Interviewer: The target is a ferrous iron transporter FeoA-like domain-containing protein from Planctomycetales, possibly just one domain of it: MVTQSRHFADLPPANPVLLTDVSAGVMARVTEIAGHCEDALRLKALGVCSGRTVQVAAAGDPLIVRVAGARVGVSARLAQQVSVVPQLAPPAAAR

The starting binder is a nanobody: QVQLVESGGGLVQPGRSLRLSCAASGYPVIFFTSAWYRQAPGKQRELVASINFFGNTKYADSVKGRFTISRDNGKNTVYLQMNSLKPEDTAVYYCNVAKRRYWGQGTQVTVSS

Folding the sequences together gives this model.
Amino acid sequence: MVTQSRHFADLPPANPVLLTDVSAGVMARVTEIAGHCEDALRLKALGVCSGRTVQVAAAGDPLIVRVAGARVGVSARLAQQVSVVPQLAPPAAAR
Amino acid sequence: QVQLVESGGGLVQPGRSLRLSCAASGYPVIFFTSAWYRQAPGKQRELVASINFFGNTKYADSVKGRFTISRDNGKNTVYLQMNSLKPEDTAVYYCNVAKRRYWGQGTQVTVSS
């Protein structure tokens, strides 16, 4: 039985948003990487690939994300090609 | 997809207070940085205050100590409490979500004797 607490929390968004739109601190799961194969390879080398959970550590250009325990810089151009679904996890202590 | 509706603007005397509200729909705003901007006639739109996922806030120097941004996640609403208003605070105030992506239509705040 799922917890019933707040109106928006009962229906977490399933619609993806761009990684560049997400606030610092948000955990999100990567659902799709669009664009050229070369860009997808660059993102994959950084650990940013479909199914991976990332946390936005700092917004901007570059976007700083935490993935697989590392902080990596992703240019705004590359981050615009990454679709994610934000998670409603409570704010975690500095991770 | 995010729709923003501002309210709470008006005409007030210097030294008084107003509270602006930005009701959001279509997506939970906690996942984005939310902000208030203002634009006075003949001037560029300027950031007034912002609040991120963690609740960390930033303020323009001209409003520090007088304005407070806050968020009610249950109502999906962002607020700007404006105390000790001055005539130079006169502007159209805009709610913004996700930097330059989602904007409200603005609410007029006029501070005059």

Where do they meet?

Designer: Numbering runs sequentially along each chain, with no antibody scheme. The site is mostly target loop, around Pro13 to Val26 and Pro86 to Leu88. The binder's CDR1 supplies Tyr27, Pro28, Phe31 and Phe32, CDR2 adds Phe53 and Phe54, and Arg101 in CDR3 forms a salt bridge with target Asp21. All structures and effects on binding here are model predictions, with no experiment behind them.

Interviewer: What does Tyr27Thr/Ile30Val/Thr33Val do in CDR1?

Designer: It is predicted to be tolerated, with no gain, so the start remains the working design. Tyr27 lies against target Pro13 and Val17 and hydrogen-bonds to the Asn15 backbone, whereas threonine only grazes Ala14. Positions 30 and 33 contribute little either way. The pose shifts and binder Phe32 reaches target Val22, perhaps compensating.

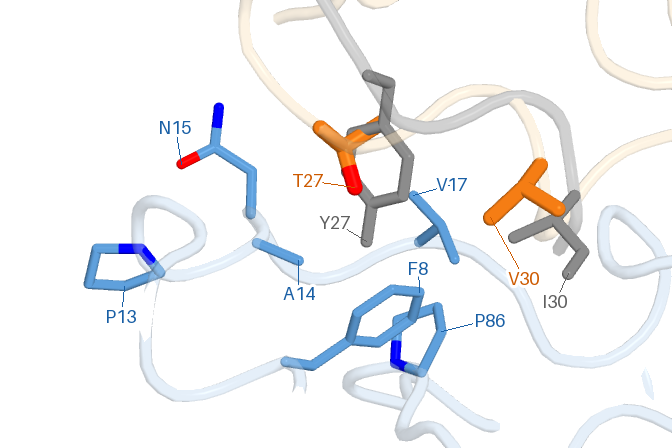
Tyr27Thr and Ile30Val near target Pro13, Asn15 and Val17, with old side chains gray, new ones orange and target residues blue. Only one of the repeated predictions is pictured each time, with dashes for its possible hydrogen bonds; the text goes by what most predictions agree on, which may be fewer bonds.

Interviewer: And Thr33Phe/Phe53Asp?

Designer: That mutant scores far below the working design, and the model cannot place it reliably. Phe53 normally covers target Gly25 and Val26, while Thr33 just brushes Ser23. A charge against that nonpolar patch could be costly, as could a bulky ring at 33.

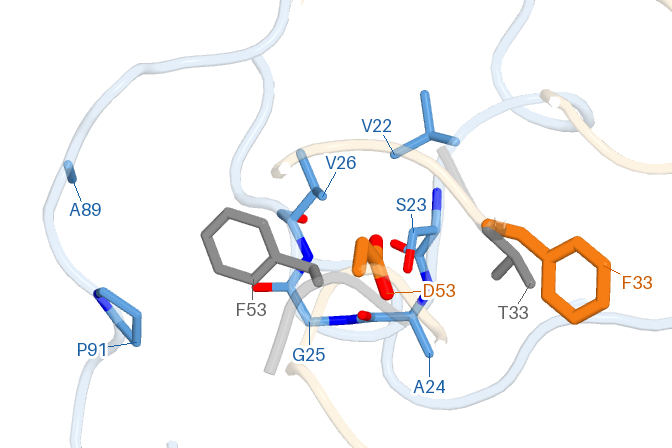
Thr33Phe/Phe53Asp overlaid on the earlier pose, near target Ser23 to Val26.

Interviewer: What about Ser34Ala, in CDR1?

Designer: It comes out level and is not kept. Neither side chain makes steady contact with the target, so the hydroxyl seems dispensable. Binder Ala98 gains contact with target Asp21, to no evident benefit.

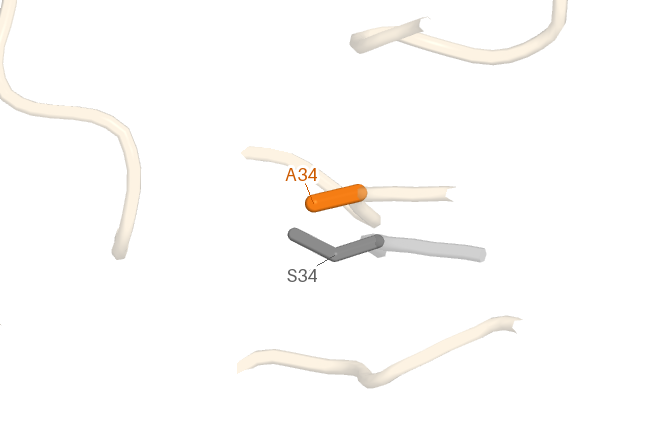
Ser34Ala, with no target residue near enough to draw.

Interviewer: How does Phe31Arg/Phe53Trp fare?

Designer: It is predicted to be very damaging, leaving the pose uncertain. Phe31 nestles among target Pro13, Val26, Pro86, Gln87 and Leu88, a largely nonpolar setting that probably suits arginine poorly. The larger ring at 53 may also contribute.

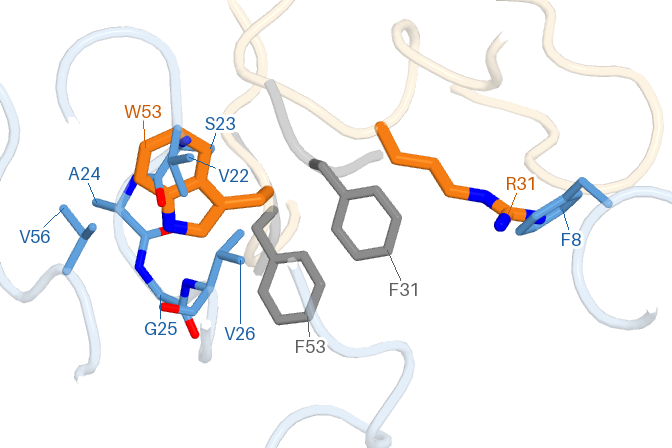
Phe31Arg/Phe53Trp superimposed on the earlier pose, near target Ser23 to Val26.

Interviewer: Phe32Leu/Phe53Lys?

Designer: This pair comes out far behind, with no dependable placement. It removes the rings resting on target Asp21 and on Gly25 and Val26. Leucine offers no flat face and lysine brings a charge, but I cannot separate their effects.

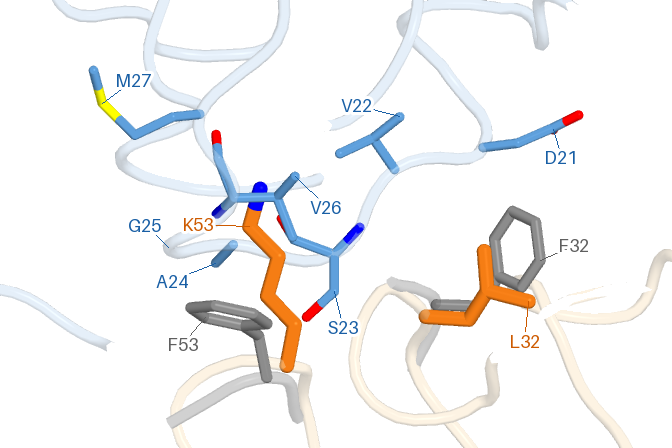
Phe32Leu/Phe53Lys laid over the earlier pose, near target Asp21, Gly25 and Val26.

Interviewer: What happens with Tyr27Ser/Phe32Tyr/Phe53Val?

Designer: It is far inferior by the score, and no trustworthy arrangement emerges. Serine and valine offer less surface toward target Pro13, Val17 and Val26, while tyrosine adds a hydroxyl to the ring beside Asp21. Any of these could be responsible.

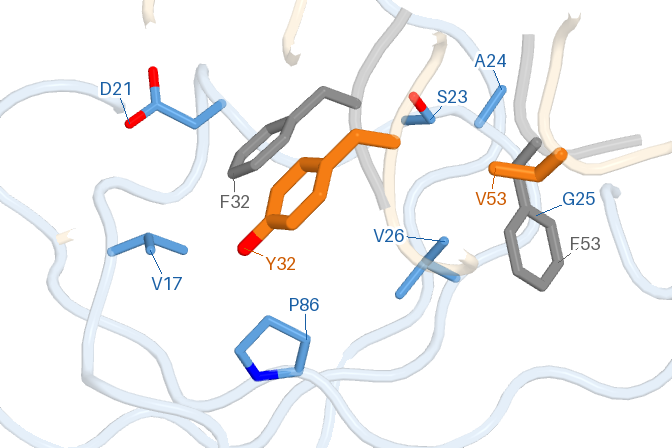
Phe32Tyr and Phe53Val near target Val17, Asp21 and Val26.

Interviewer: And Pro28Asp, in CDR1?

Designer: This edit alone is predicted to be severely damaging, and the model loses confidence in the pose. Pro28 sits against target Pro13. Proline restrains the backbone and offers a nonpolar ring, so aspartate plausibly sacrifices both loop shape and packing.

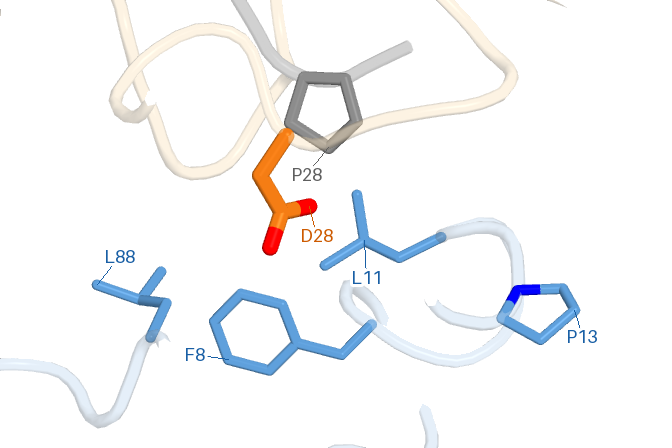
Pro28Asp near target Phe8, Leu11 and Pro13.

Interviewer: What of Pro28Glu/Phe32Asp?

Designer: It also scores far below, without a settled pose. Acids replace the proline touching target Pro13 and the ring touching Asp21, where like charges could repel. That fits the previous result at 28, though here the edits are entangled.

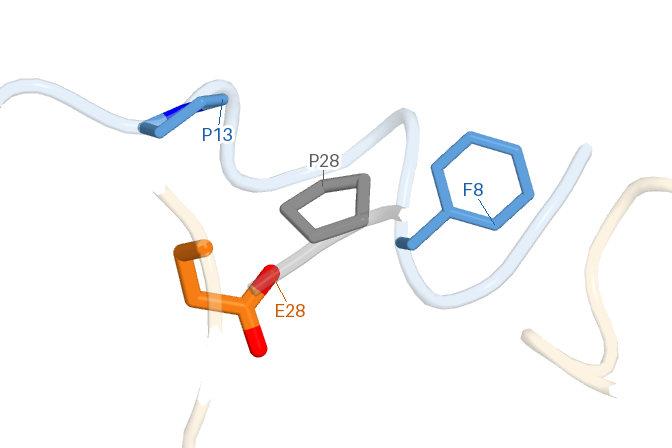
Pro28Glu overlaid on the earlier pose, near target Phe8 and Pro13.

Interviewer: Phe32Ile/Arg101Pro?

Designer: The prediction puts it far behind, and its position on the target is unclear. Both original residues engage target Asp21. Proline cannot form arginine's salt bridge and may distort CDR3, while branched isoleucine may fit differently from a flat ring.

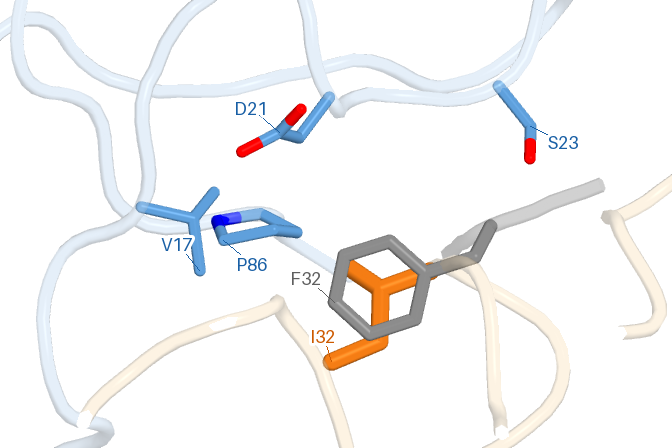
Phe32Ile near target Val17, Asp21 and Ser23.

Interviewer: What does Tyr27Asn do?

Designer: It is predicted to be advantageous and becomes the working design. Asparagine gives up tyrosine's contacts with target Pro13 and Val17, but keeps the hydrogen bond to the Asn15 backbone and settles against that residue. Binder Gly26 adds a backbone hydrogen bond to Asn15. Binder Pro28 trades target Pro13 for Ala14, which Phe31 also reaches. I infer that a compact amide lets the loops fit more closely.

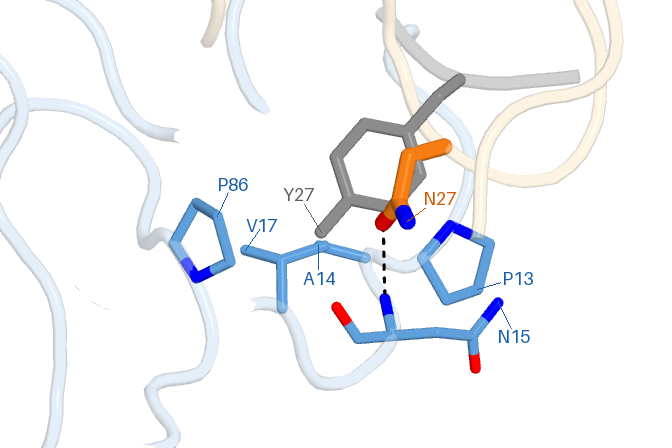
Tyr27Asn near target Pro13, Ala14, Asn15 and Val17.

Interviewer: And Ser34Ala on this background?

Designer: It is tolerated in the prediction, about even again, and the working design stays unchanged. Position 34 still has no lasting contact with the target.

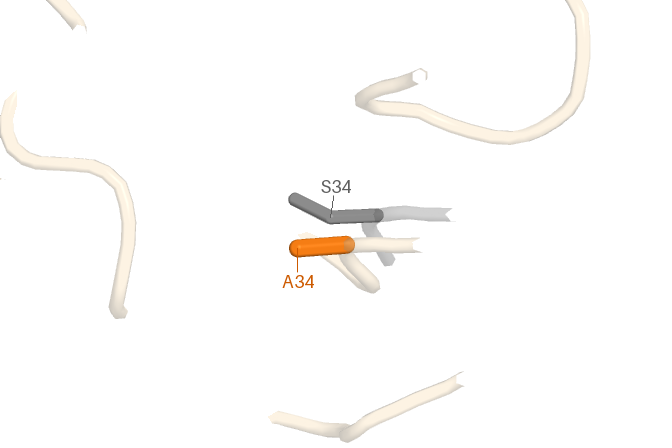
Ser34Ala, with no target residue within drawing range.

Interviewer: How about Arg101Ile?

Designer: That is inferior by the score. Arginine rests against target Leu18 and Asp21 and pairs with the latter's charge, while isoleucine hardly reaches Asp21. A hydrogen bond from binder Thr33 to target Ser23 also disappears. Length and positive charge both seem useful here.

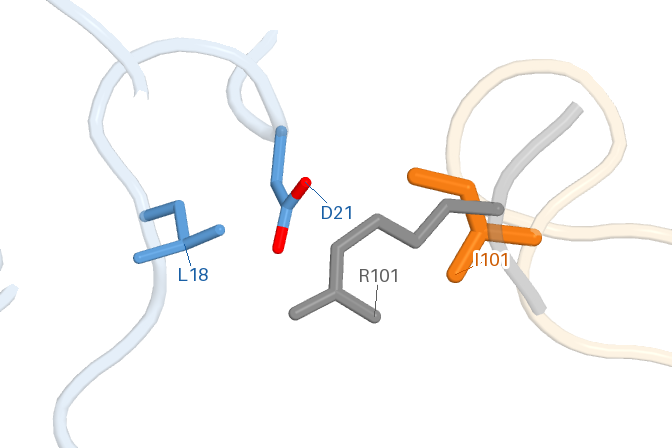
Arg101Ile beside target Leu18 and Asp21.

Interviewer: Asn27Tyr/Lys99His/Arg100Gly?

Designer: This mutant comes out behind. Tyrosine touches target Ala14, Val17 and Pro86 and still bonds to the Asn15 backbone, but binder Gly26 loses its hydrogen bond, and Pro28 and Phe31 leave target Ala14. In CDR3, His99 gains a hydrogen bond to the target's Thr20 backbone, and position 100 stays out of contact. Undoing Asn27 is a plausible cause, given its earlier effect alone.

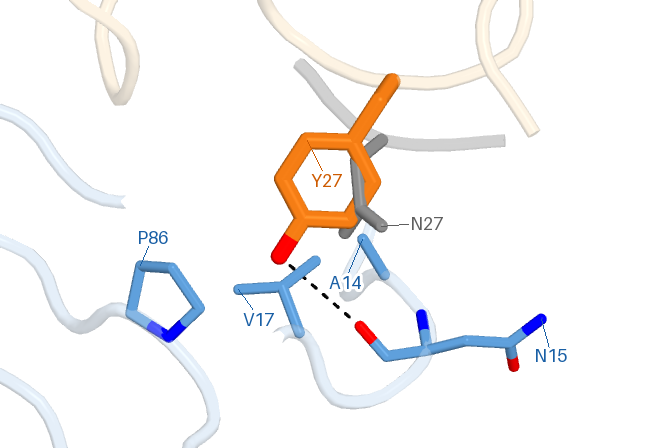
Asn27Tyr near target Ala14, Asn15, Val17 and Pro86.

Interviewer: What about Phe54Leu/Ala98Gly/Lys99His?

Designer: It scores above the working design and replaces it. Leu54 only skims target Ala24 and Gly25, where phenylalanine rested on Gly25, and Gly98 touches Asp21 less than alanine did. Unlike lysine, His99 lightly meets target Thr20 to Ser23 and Ala59. Binder Phe32 loses target Val22. These contacts do not explain the gain, and no single edit can take credit.

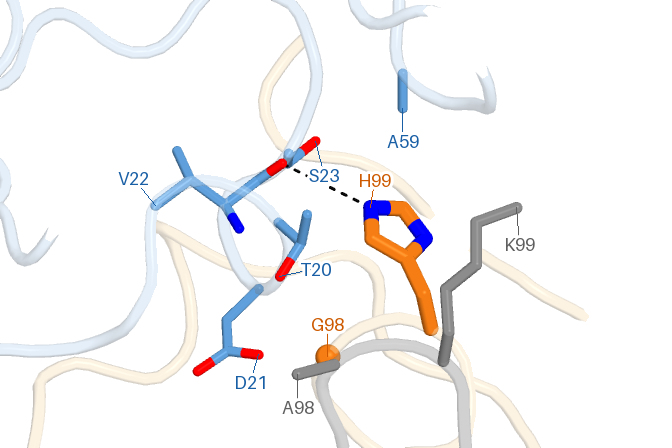
Ala98Gly and Lys99His near target Thr20 to Ser23 and Ala59.

Interviewer: And Phe53Trp by itself?

Designer: It is predicted to be strongly damaging. Tryptophan keeps the backbone hydrogen bond to target Ser23 and the contacts with Gly25 and Val26, yet binder Phe31 loses touch with Val26. The bigger ring may crowd it, though that small change hardly accounts for so large a drop.

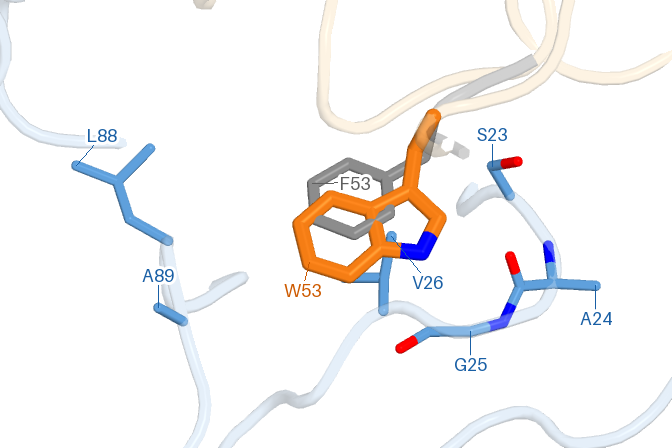
Phe53Trp near target Ser23, Gly25, Val26 and Leu88.

Interviewer: Phe31Leu/Phe32Gln?

Designer: It falls far behind in the prediction, with no credible pose. Phe31 spans target Ala14, Val26 and Pro86 to Leu88, and Phe32 covers Val17 and Asp21. Smaller leucine and polar glutamine probably cannot replace that aromatic surface, although their separate costs are unknown.

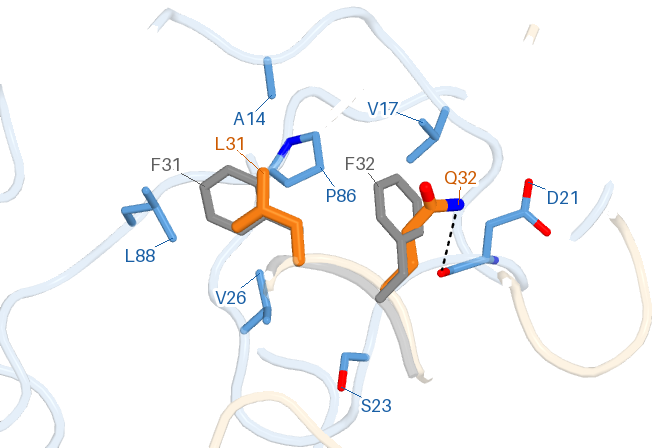
Phe31Leu/Phe32Gln near target Val17, Asp21, Val26 and Leu88.

Interviewer: What does Ser34Ala/Phe53Ala do?

Designer: It is superior by the score and is carried forward. Ala53 leaves target Gly25 and Val26 for Pro91, keeping its backbone hydrogen bond to Ser23. Binder Ile30 also reaches Pro91, Leu54 settles onto target Ala24 and Gly25, and Pro28 leaves target Ala14. Ala34 makes no steady contact and was neutral on earlier backgrounds, which points toward Ala53. Its small size may let neighbors move in. Valine is also smaller than phenylalanine, but appeared only alongside other edits.

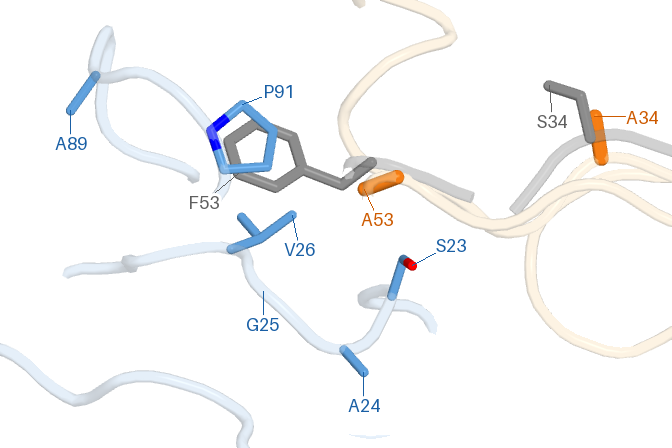
Ser34Ala/Phe53Ala, with target Ser23 to Val26 and Pro91.

Interviewer: Which design is best overall?

Designer: That one, carrying Tyr27Asn/Ser34Ala/Phe53Ala/Phe54Leu/Ala98Gly/Lys99His. It scores far above the start, with moderate confidence in its predicted interface.

Its sequence is: QVQLVESGGGLVQPGRSLRLSCAASGNPVIFFTAAWYRQAPGKQRELVASINALGNTKYADSVKGRFTISRDNGKNTVYLQMNSLKPEDTAVYYCNVGHRRYWGQGTQVTVSS

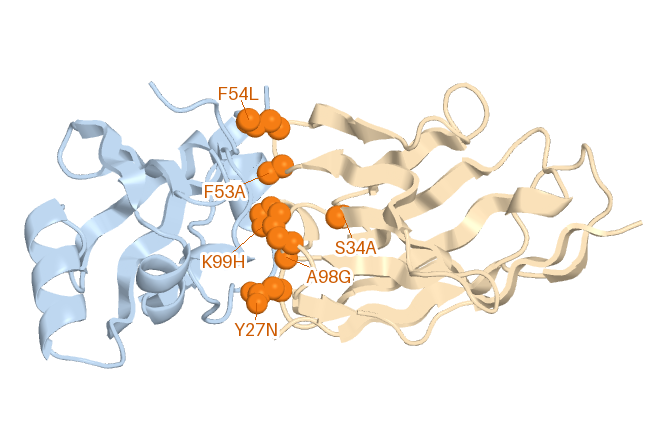
The whole final complex, with the target pale blue, the binder pale orange and side chains that differ from the start as orange spheres.

Interviewer: So what does this target want from a binder?

Designer: In CDR1, the predictions favor Asn27, bonding with Gly26 to target Asn15, and Pro28, now against target Leu11 and Pro12. They favor keeping Phe31 among target Ala14, Val26 and Pro86 to Leu88, and Phe32 over Val17 and Asp21, though neither was changed alone.

In CDR2, they favor a small residue at 53, whose backbone bonds to target Ser23, with Leu54 alongside reaching Ala24, Gly25 and Pro91 to Ala93. In CDR3, they favor a long, positive side chain at 101 for target Asp21, which binder Tyr102 also hydrogen-bonds. His99 bonds to the target's Thr20 backbone, but its own value is unproven.

The clearest things to avoid are aspartate at 28, tryptophan at 53 and losing the salt bridge at 101. Charges at 31, 32 or 53 also look risky, though that evidence comes only from combined edits.